The binding site on this target, a DUF6984 domain-containing protein from Gammaproteobacteria, mixes acidic side chains with aromatic and aliphatic ones across a set of strands and their neighbouring loops. A binder has to cover the nonpolar surface while finding partners for the charged groups that it takes out of water. The binder here is a 112-residue nanobody (VHH), numbered sequentially and not by an antibody scheme. All structures and effects on binding are computed, not measured.

Target sequence: MHLLFILEFKHMKDLRSPSQTENAILNILASHEFPGNIEIKNQLNNCKVRTIDKDGSIEIKINADKKRANVKERIPVEAKLETDTYPIYFLLHVIDGYAVELEVYKADSSGYDHINKIENLSKLHVFA

Starting nanobody: EVQLVESGGGLVQAGGSLRLSCVASGITIKYHRTAWYRQPPGNERDWVATIYRSREHYADSVKGRFTVSRDNAKNTLYLQMNSLEPEDTATYYCWDHRNSIWGQGTLVTVSS

Folding the sequences together gives this model.
Amino acid sequence: MHLLFILEFKHMKDLRSPSQTENAILNILASHEFPGNIEIKNQLNNCKVRTIDKDGSIEIKINADKKRANVKERIPVEAKLETDTYPIYFLLHVIDGYAVELEVYKADSSGYDHINKIENLSKLHVFA
Amino acid sequence: EVQLVESGGGLVQAGGSLRLSCVASGITIKYHRTAWYRQPPGNERDWVATIYRSREHYADSVKGRFTVSRDNAKNTLYLQMNSLEPEDTATYYCWDHRNSIWGQGTLVTVSS
Repeated sequence: MHLLFILEFKHMKDLRSPSQTENAILNILASHEFPGNIEIKNQLNNCKVRTIDKDGSIEIKINADKKRANVKERIPVEAKLETDTYPIYFLLHVIDGYAVELEVYKADSSGYDHINKIENLSKLHVFA
Repeated sequence: EVQLVESGGGLVQAGGSLRLSCVASGITIKYHRTAWYRQPPGNERDWVATIYRSREHYADSVKGRFTVSRDNAKNTLYLQMNSLEPEDTATYYCWDHRNSIWGQGTLVTVSS
């Protein structure tokens, strides 16, 4: 078994259901109005995810039988959370009509695991 | 293969200006979160500025004096440094978050 093939195989095995907070953020983003958001929202039902960095970004795997969304923008929707220092951003990536990643980062690259530190999701400012 | 190459460093008098460049290859900087860091002699690397999409953020120590920008056609990141002070003396690095790749750095020396 080639090393790259083994790593890809292991990558698929480490997928999990989104946490309650992850699912809530994804639903908030996909409920905002943008072209194709209804299909994206449907894709995210029962999707699988894997944490990919220290900030809490997740890779998203959509069930193969889900309908492709007509989304032109790679990042059709995002959210901002103000903090005492620098804001935290949440970006939904869509490639070839499928949600593929929720990117999470703080503007100064400080801290870690920002997604699990959100006290109040109503403070997210969503925009397209 | 991803590479970042900084240039534009040198010796400048306090109060002067410099523009640093970071040429990227193997990535399209339009789609990448990129940043400038600096390492003063004998110290750790400090964050200076981040540019991502249409947003720019700056460390407090450089706000109003430094401007980060990019030219997507040249795949190049810039740092315009004005009103330079001796405390700005450092090796300046560009950084691509997704690949965790640093450039080799360019030295800026600000003399009084």

In the starting model, the nanobody's CDR2 runs across target Ile75, Glu78, Tyr89, Leu91, Glu103, Tyr105 and Ala107. Arg33 of CDR1 rests on target Tyr105, Arg98 of CDR3 pairs with target Glu101, and framework Trp47 lies against target Tyr86 and Asp108. Each variant carries substitutions in the nanobody and is compared with the parent, the best design up to that point.

R53V, in CDR2, is expected to reduce affinity. Arg53 packs against target Ile75 and forms a salt bridge with Glu78, whereas valine only grazes these residues and Leu91. A short, neutral side chain probably lacks both the reach and the charge that this spot rewards.

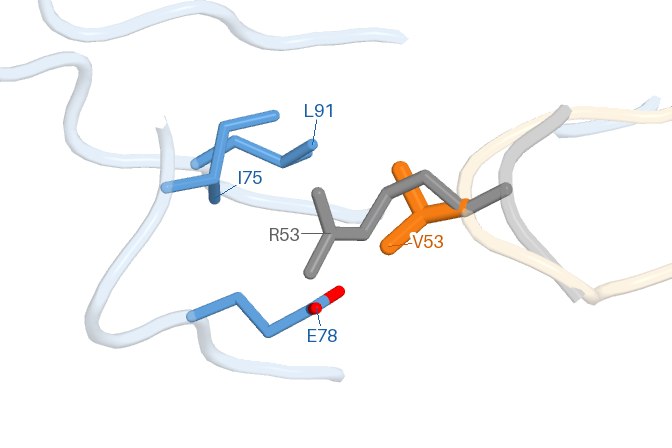
R53V beside target Ile75, Glu78 and Leu91, with the old side chain gray, the new one orange and target residues blue. Here and below, any dashes link polar atoms that lie close in one sampled model; some don't hold up in repeat predictions, and the text doesn't count them.

With R33F+T50V, spanning CDR1 and CDR2, the modelled interaction gets much weaker. In the parent, Arg33 lies on target Tyr105 and Thr50 hydrogen-bonds to the backbone of target Ala107, a bond that valine's side chain cannot make. The variant has no reliably predicted binding mode, and the two effects cannot be separated.

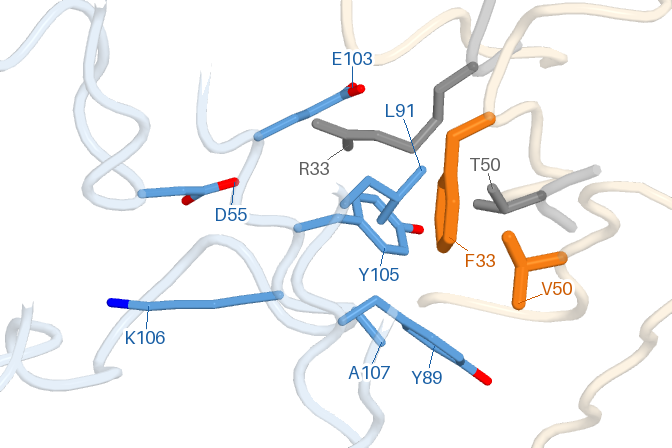
R33F+T50V with target Asp55, Tyr89, Leu91, Glu103, Tyr105, Lys106 and Ala107.

R33M is expected to be a weaker binder. Methionine still packs on target Tyr105, but the nanobody's Tyr52 loses its contacts with target Glu103 and Tyr105 and meets Ile75 instead. Removing a positive charge near target Asp55 and Glu103 may be costly in this parent, even though nanobody His97 gains a hydrogen bond to that aspartate.

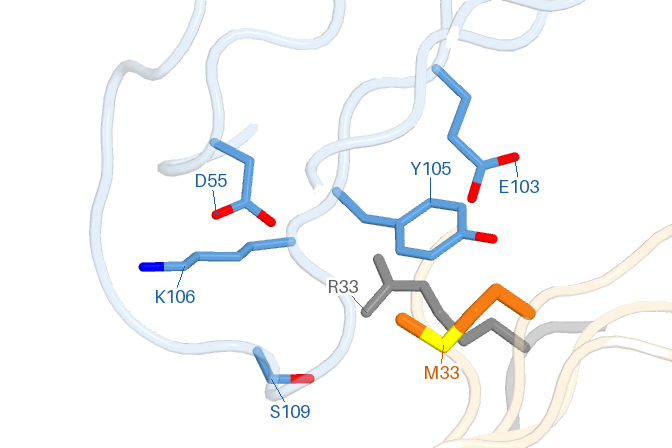
R33M with target Asp55, Glu103, Tyr105, Lys106 and Ser109.

The CDR2 substitution Y52L weakens the modelled interaction. Leucine preserves Tyr52's packing on target Leu91 and Tyr105 but gives up the packing and hydrogen bond with Glu103. Nanobody Arg55 also loses its hydrogen bond to target Tyr105. Nonpolar contact alone seems an incomplete replacement for tyrosine.

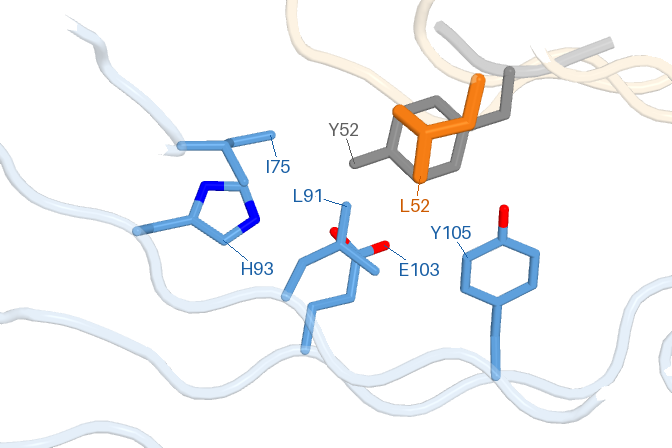
Y52L with target Ile75, Leu91, His93, Glu103 and Tyr105.

R33W is predicted to lower affinity. The indole covers more of the target than arginine does, adding Tyr89 and Leu91 to Tyr105. As with methionine, however, nanobody Tyr52 comes away from target Glu103 and Tyr105, and the wider packing apparently does not make up for the missing charge and altered contacts.

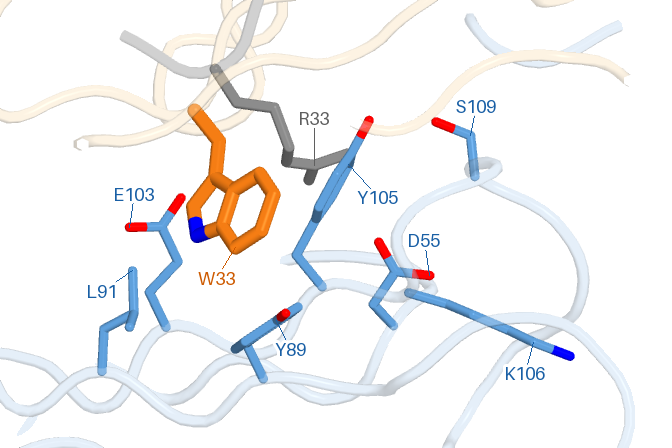
R33W with target Asp55, Tyr89, Leu91, Glu103, Tyr105, Lys106 and Ser109.

R53K+R55S, both in CDR2, leaves predicted affinity about the same. Lysine reproduces Arg53's packing on target Ile75 and its salt bridge with Glu78. Serine keeps Arg55's contact with target Tyr89 but drops its salt bridge with Glu78 and hydrogen bond to Tyr105, while nanobody His57 gains a hydrogen bond to target Tyr89. One positive partner may be enough for this glutamate. With no gain, the parent is retained.

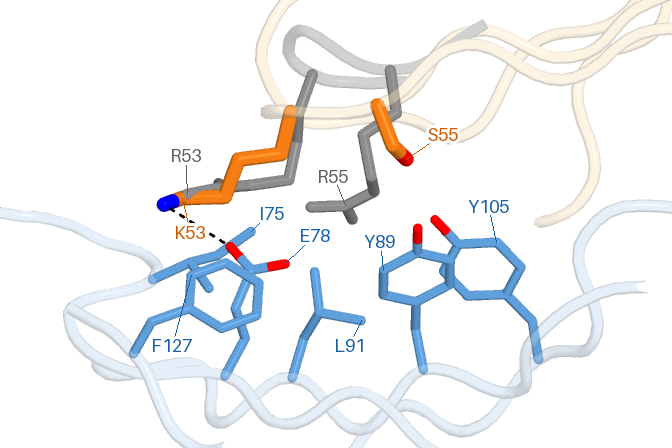
R53K+R55S with target Ile75, Glu78, Tyr89, Leu91, Tyr105 and Phe127.

R33Y is expected to be a much weaker binder. Like arginine, tyrosine packs on target Tyr105, and it adds hydrogen bonds to Ser109 and the backbone of Lys106 and Ala107. Elsewhere, nanobody Tyr52 loses target Glu103 and nanobody His57 stops packing on target Tyr89. These shifts may outweigh the new bonds, though they do not clearly explain so large a drop.

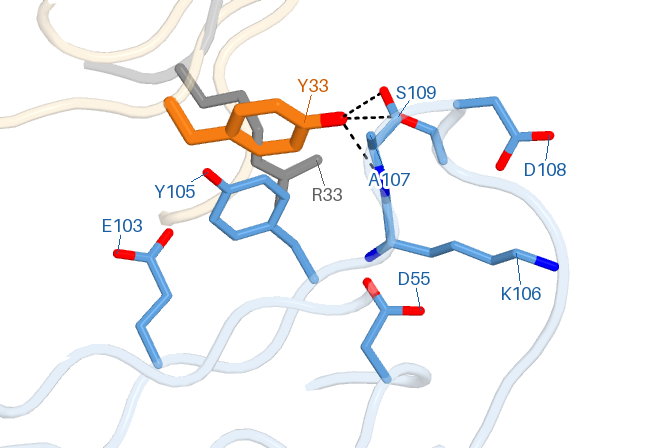
R33Y with target Asp55, Glu103, Tyr105, Lys106, Ala107, Asp108 and Ser109.

With R55N, the modelled interaction gets stronger, and this variant becomes the parent. Asparagine replaces Arg55's salt bridge to target Glu78 with a hydrogen bond and still packs on Tyr89, though the bond to Tyr105 goes. Nanobody Arg33 and Arg53 gain hydrogen bonds to the target backbone at Lys106 and Ile75, respectively. Since Arg53 already pairs with the glutamate, a compact neutral donor may fit better than a second arginine.

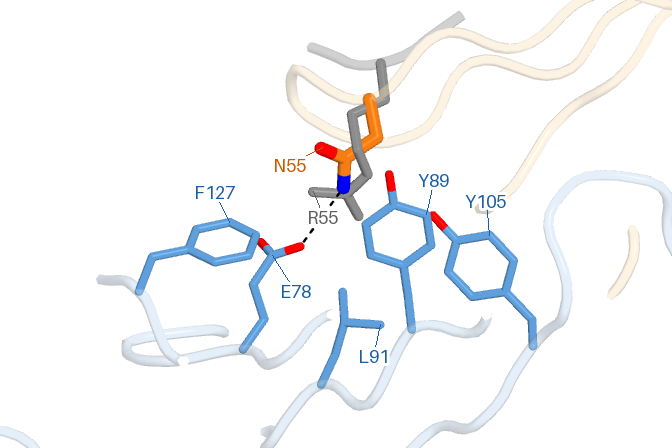
R55N with target Glu78, Tyr89, Leu91, Tyr105 and Phe127.

R33T is expected to reduce affinity sharply. In the new parent, Arg33 hydrogen-bonds to target Ser109 and the Lys106 backbone as well as packing on Tyr105, and threonine keeps only the packing. Nanobody Tyr52 again leaves target Glu103 and Tyr105. His97 of the nanobody picks up target Asp55 and Glu103, but seems a poor stand-in for a nearby arginine.

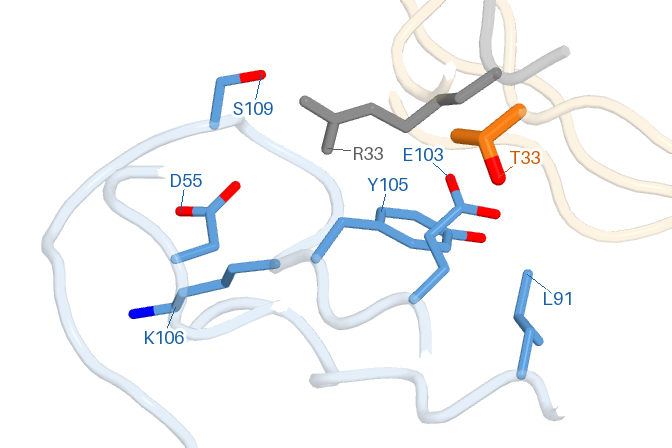
R33T with target Asp55, Leu91, Glu103, Tyr105, Lys106 and Ser109.

T50D+N55G makes the modelled interaction far weaker. It removes the side chains that hydrogen-bond to the backbone of target Ala107 and to Glu78, and no dependable complex is predicted. An extra carboxylate facing an acidic site and a more flexible CDR2 are both plausible causes, but neither is tested alone.

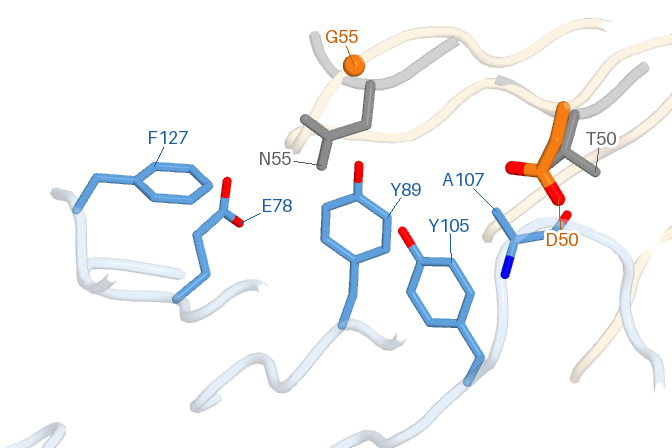
T50D+N55G with target Glu78, Tyr89, Tyr105, Ala107 and Phe127.

N55S is expected to be a weaker binder. Asn55 hydrogen-bonds to target Glu78 and packs on Tyr89, while serine merely brushes Tyr89 and Tyr105. Serine is tolerated in the earlier pair, but that comparison is against Arg55. Against asparagine, it appears too short to serve the glutamate.

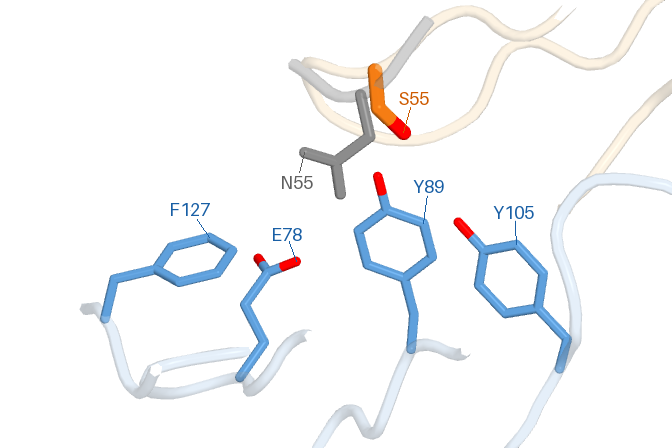
N55S with target Glu78, Tyr89, Tyr105 and Phe127.

Predicted affinity falls with R33L. Leucine packs on target Tyr89 and Tyr105 but cannot make arginine's hydrogen bonds to Lys106 and Ser109. Nanobody Tyr52 loses target Glu103 and Tyr105, and new hydrogen bonds from framework Tyr37 and Trp47 to the target do not appear to compensate. This parent seems to depend on arginine's polar end.

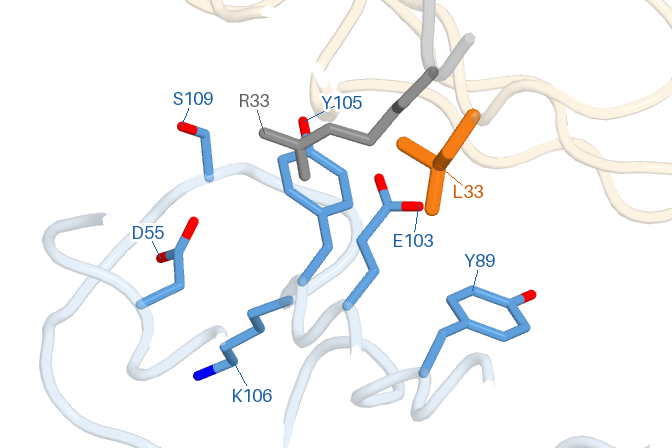
R33L with target Asp55, Tyr89, Glu103, Tyr105, Lys106 and Ser109.

Y31R, in CDR1, weakens the modelled interaction. In the parent, Tyr31 packs against target Arg74, but the new arginine finds no stable contact. Hydrogen bonds from nanobody Arg33 and Tyr37 to target Ser109 also disappear, as does the Arg33 bond to the target backbone. An aromatic ring can lie favorably against a guanidinium group, whereas another positive charge is likely repelled.

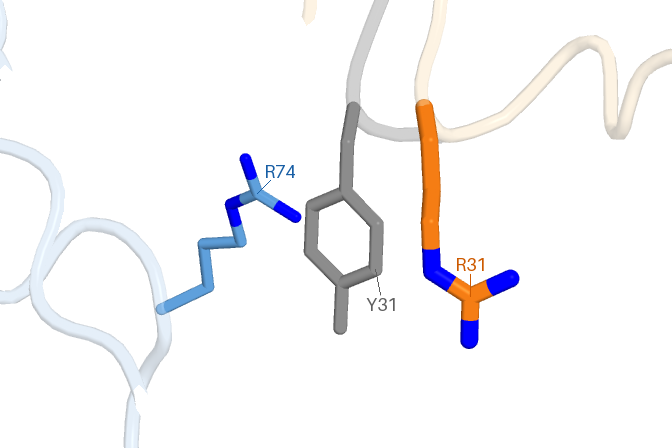
Y31R with target Arg74.

Y52T is expected to be a far weaker binder. Tyr52 here spans target Ile75, Leu91, Glu103 and Tyr105, while threonine reaches only Tyr105, with packing and a hydrogen bond. Nanobody Asn55 also loses its bond to target Glu78, and Arg33 its bond to the target backbone. The small side chain probably leaves the middle of the interface underfilled.

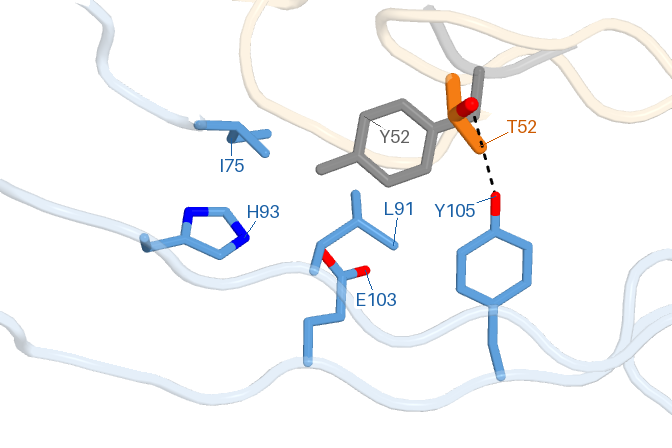
Y52T with target Ile75, Leu91, His93, Glu103 and Tyr105.

H97R, in CDR3, is expected to enhance affinity and is carried into the parent. Histidine makes only glancing contact with target Asp53 and Asp55. Arginine forms a salt bridge with Asp55, packs on it and Ser109, and hydrogen-bonds to the target backbone at Ser109 and Gly111. Nanobody Arg98 meanwhile trades a salt bridge with target Glu103 for one with Asp53. Greater length and a dependable positive charge appear to suit this acidic loop.

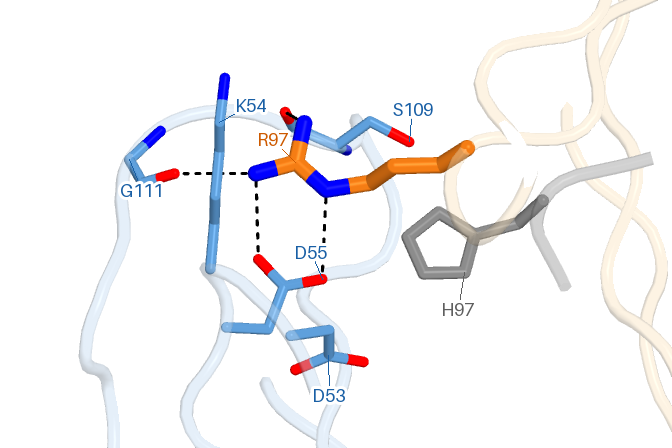
H97R with target Asp53, Lys54, Asp55, Ser109 and Gly111.

With Y52F, the modelled interaction gets much weaker. Lacking the hydroxyl, the ring loses the hydrogen bond to target Glu103 and its packing on Glu103 and Tyr105, and lies against Ile75 and Leu91. Nanobody Arg98 also ends up near the like-charged target Arg74. The hydroxyl may help position the ring in this parent, but the contacts do not explain why the penalty exceeds that of leucine in an earlier parent.

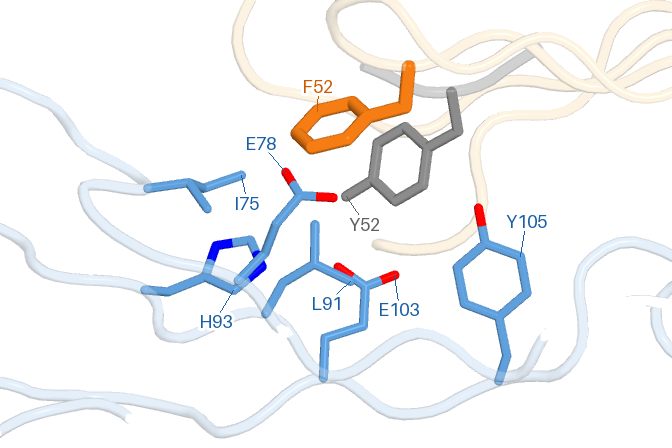
Y52F with target Ile75, Glu78, Leu91, His93, Glu103 and Tyr105.

R33V+S54D is expected to enhance affinity and becomes the parent. Valine keeps Arg33's packing on target Tyr105 without its hydrogen bond to Ser109, which now bonds to nanobody Tyr37. Neither serine nor aspartate at CDR2 position 54 holds a steady target contact. Nanobody Arg97 gains a salt bridge with target Asp53 and may now supply the charge that earlier replacements of Arg33 lacked, although neither substitution can be credited alone. Nanobody Tyr52 loses target Glu103 here too, so that bond is not essential in every setting.

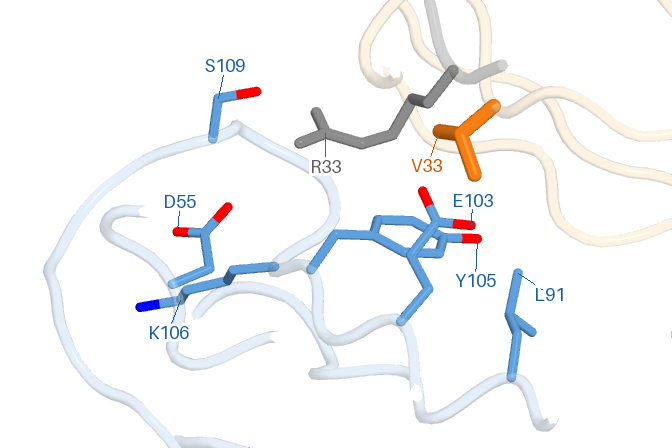
R33V with target Asp55, Leu91, Glu103, Tyr105, Lys106 and Ser109.

Y31K is expected to be a weaker binder. Tyrosine's packing on target Arg74 is lost, and lysine makes no lasting contact in its place. As with Y31R, the likely cause is the exchange of an aromatic partner for a like charge.

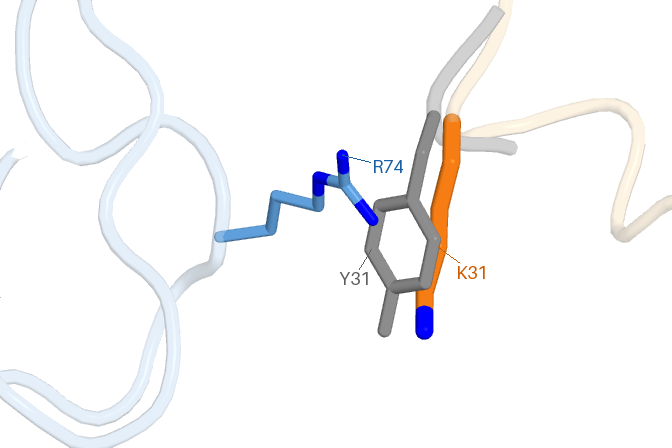
Y31K with target Arg74.

The best design overall carries R33V+S54D+R55N+H97R. It is predicted to bind far more strongly than the starting nanobody, and its interface is modelled with confidence.

Final nanobody: EVQLVESGGGLVQAGGSLRLSCVASGITIKYHVTAWYRQPPGNERDWVATIYRDNEHYADSVKGRFTVSRDNAKNTLYLQMNSLEPEDTATYYCWDRRNSIWGQGTLVTVSS

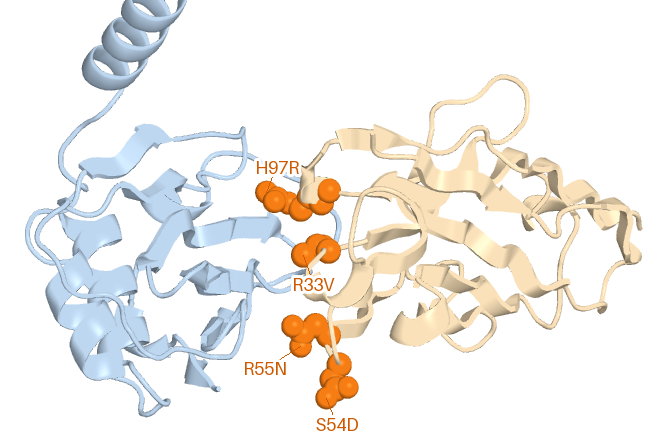
The whole final complex, with the target pale blue, the nanobody pale orange and side chains that differ from the start as orange spheres.

The predictions favor a binder that brings long, positive side chains to this target's acidic groups. In the final model, nanobody Arg97 pairs with target Asp53, Asp55 and Glu103, and nanobody Arg98 with target Glu101 and Glu103. Target Glu78 appears best served by one cation at nanobody position 53, arginine or possibly lysine, and a neutral asparagine at position 55 that also packs on target Tyr89.

Tyrosine is preferred at nanobody position 52, over target Ile75 and Leu91, and at position 31, against target Arg74. Position 33 packs on target Tyr105 and favors arginine while position 97 is histidine. Valine there is supported only together with Asp54 and Arg97. Nanobody Thr50, bonded to the target backbone at Ala107, is best left in place, though it is only ever changed in pairs. Nanobody Trp47, His57, Tyr58 and Asp60 hold the target's Tyr86–Tyr89 stretch but are untested.

The predictions argue against a positive charge at nanobody position 31, short side chains such as valine at 53 or serine at 55, leucine, threonine or phenylalanine at 52, and aromatic residues at 33, where additional local contacts come with weaker modelled binding.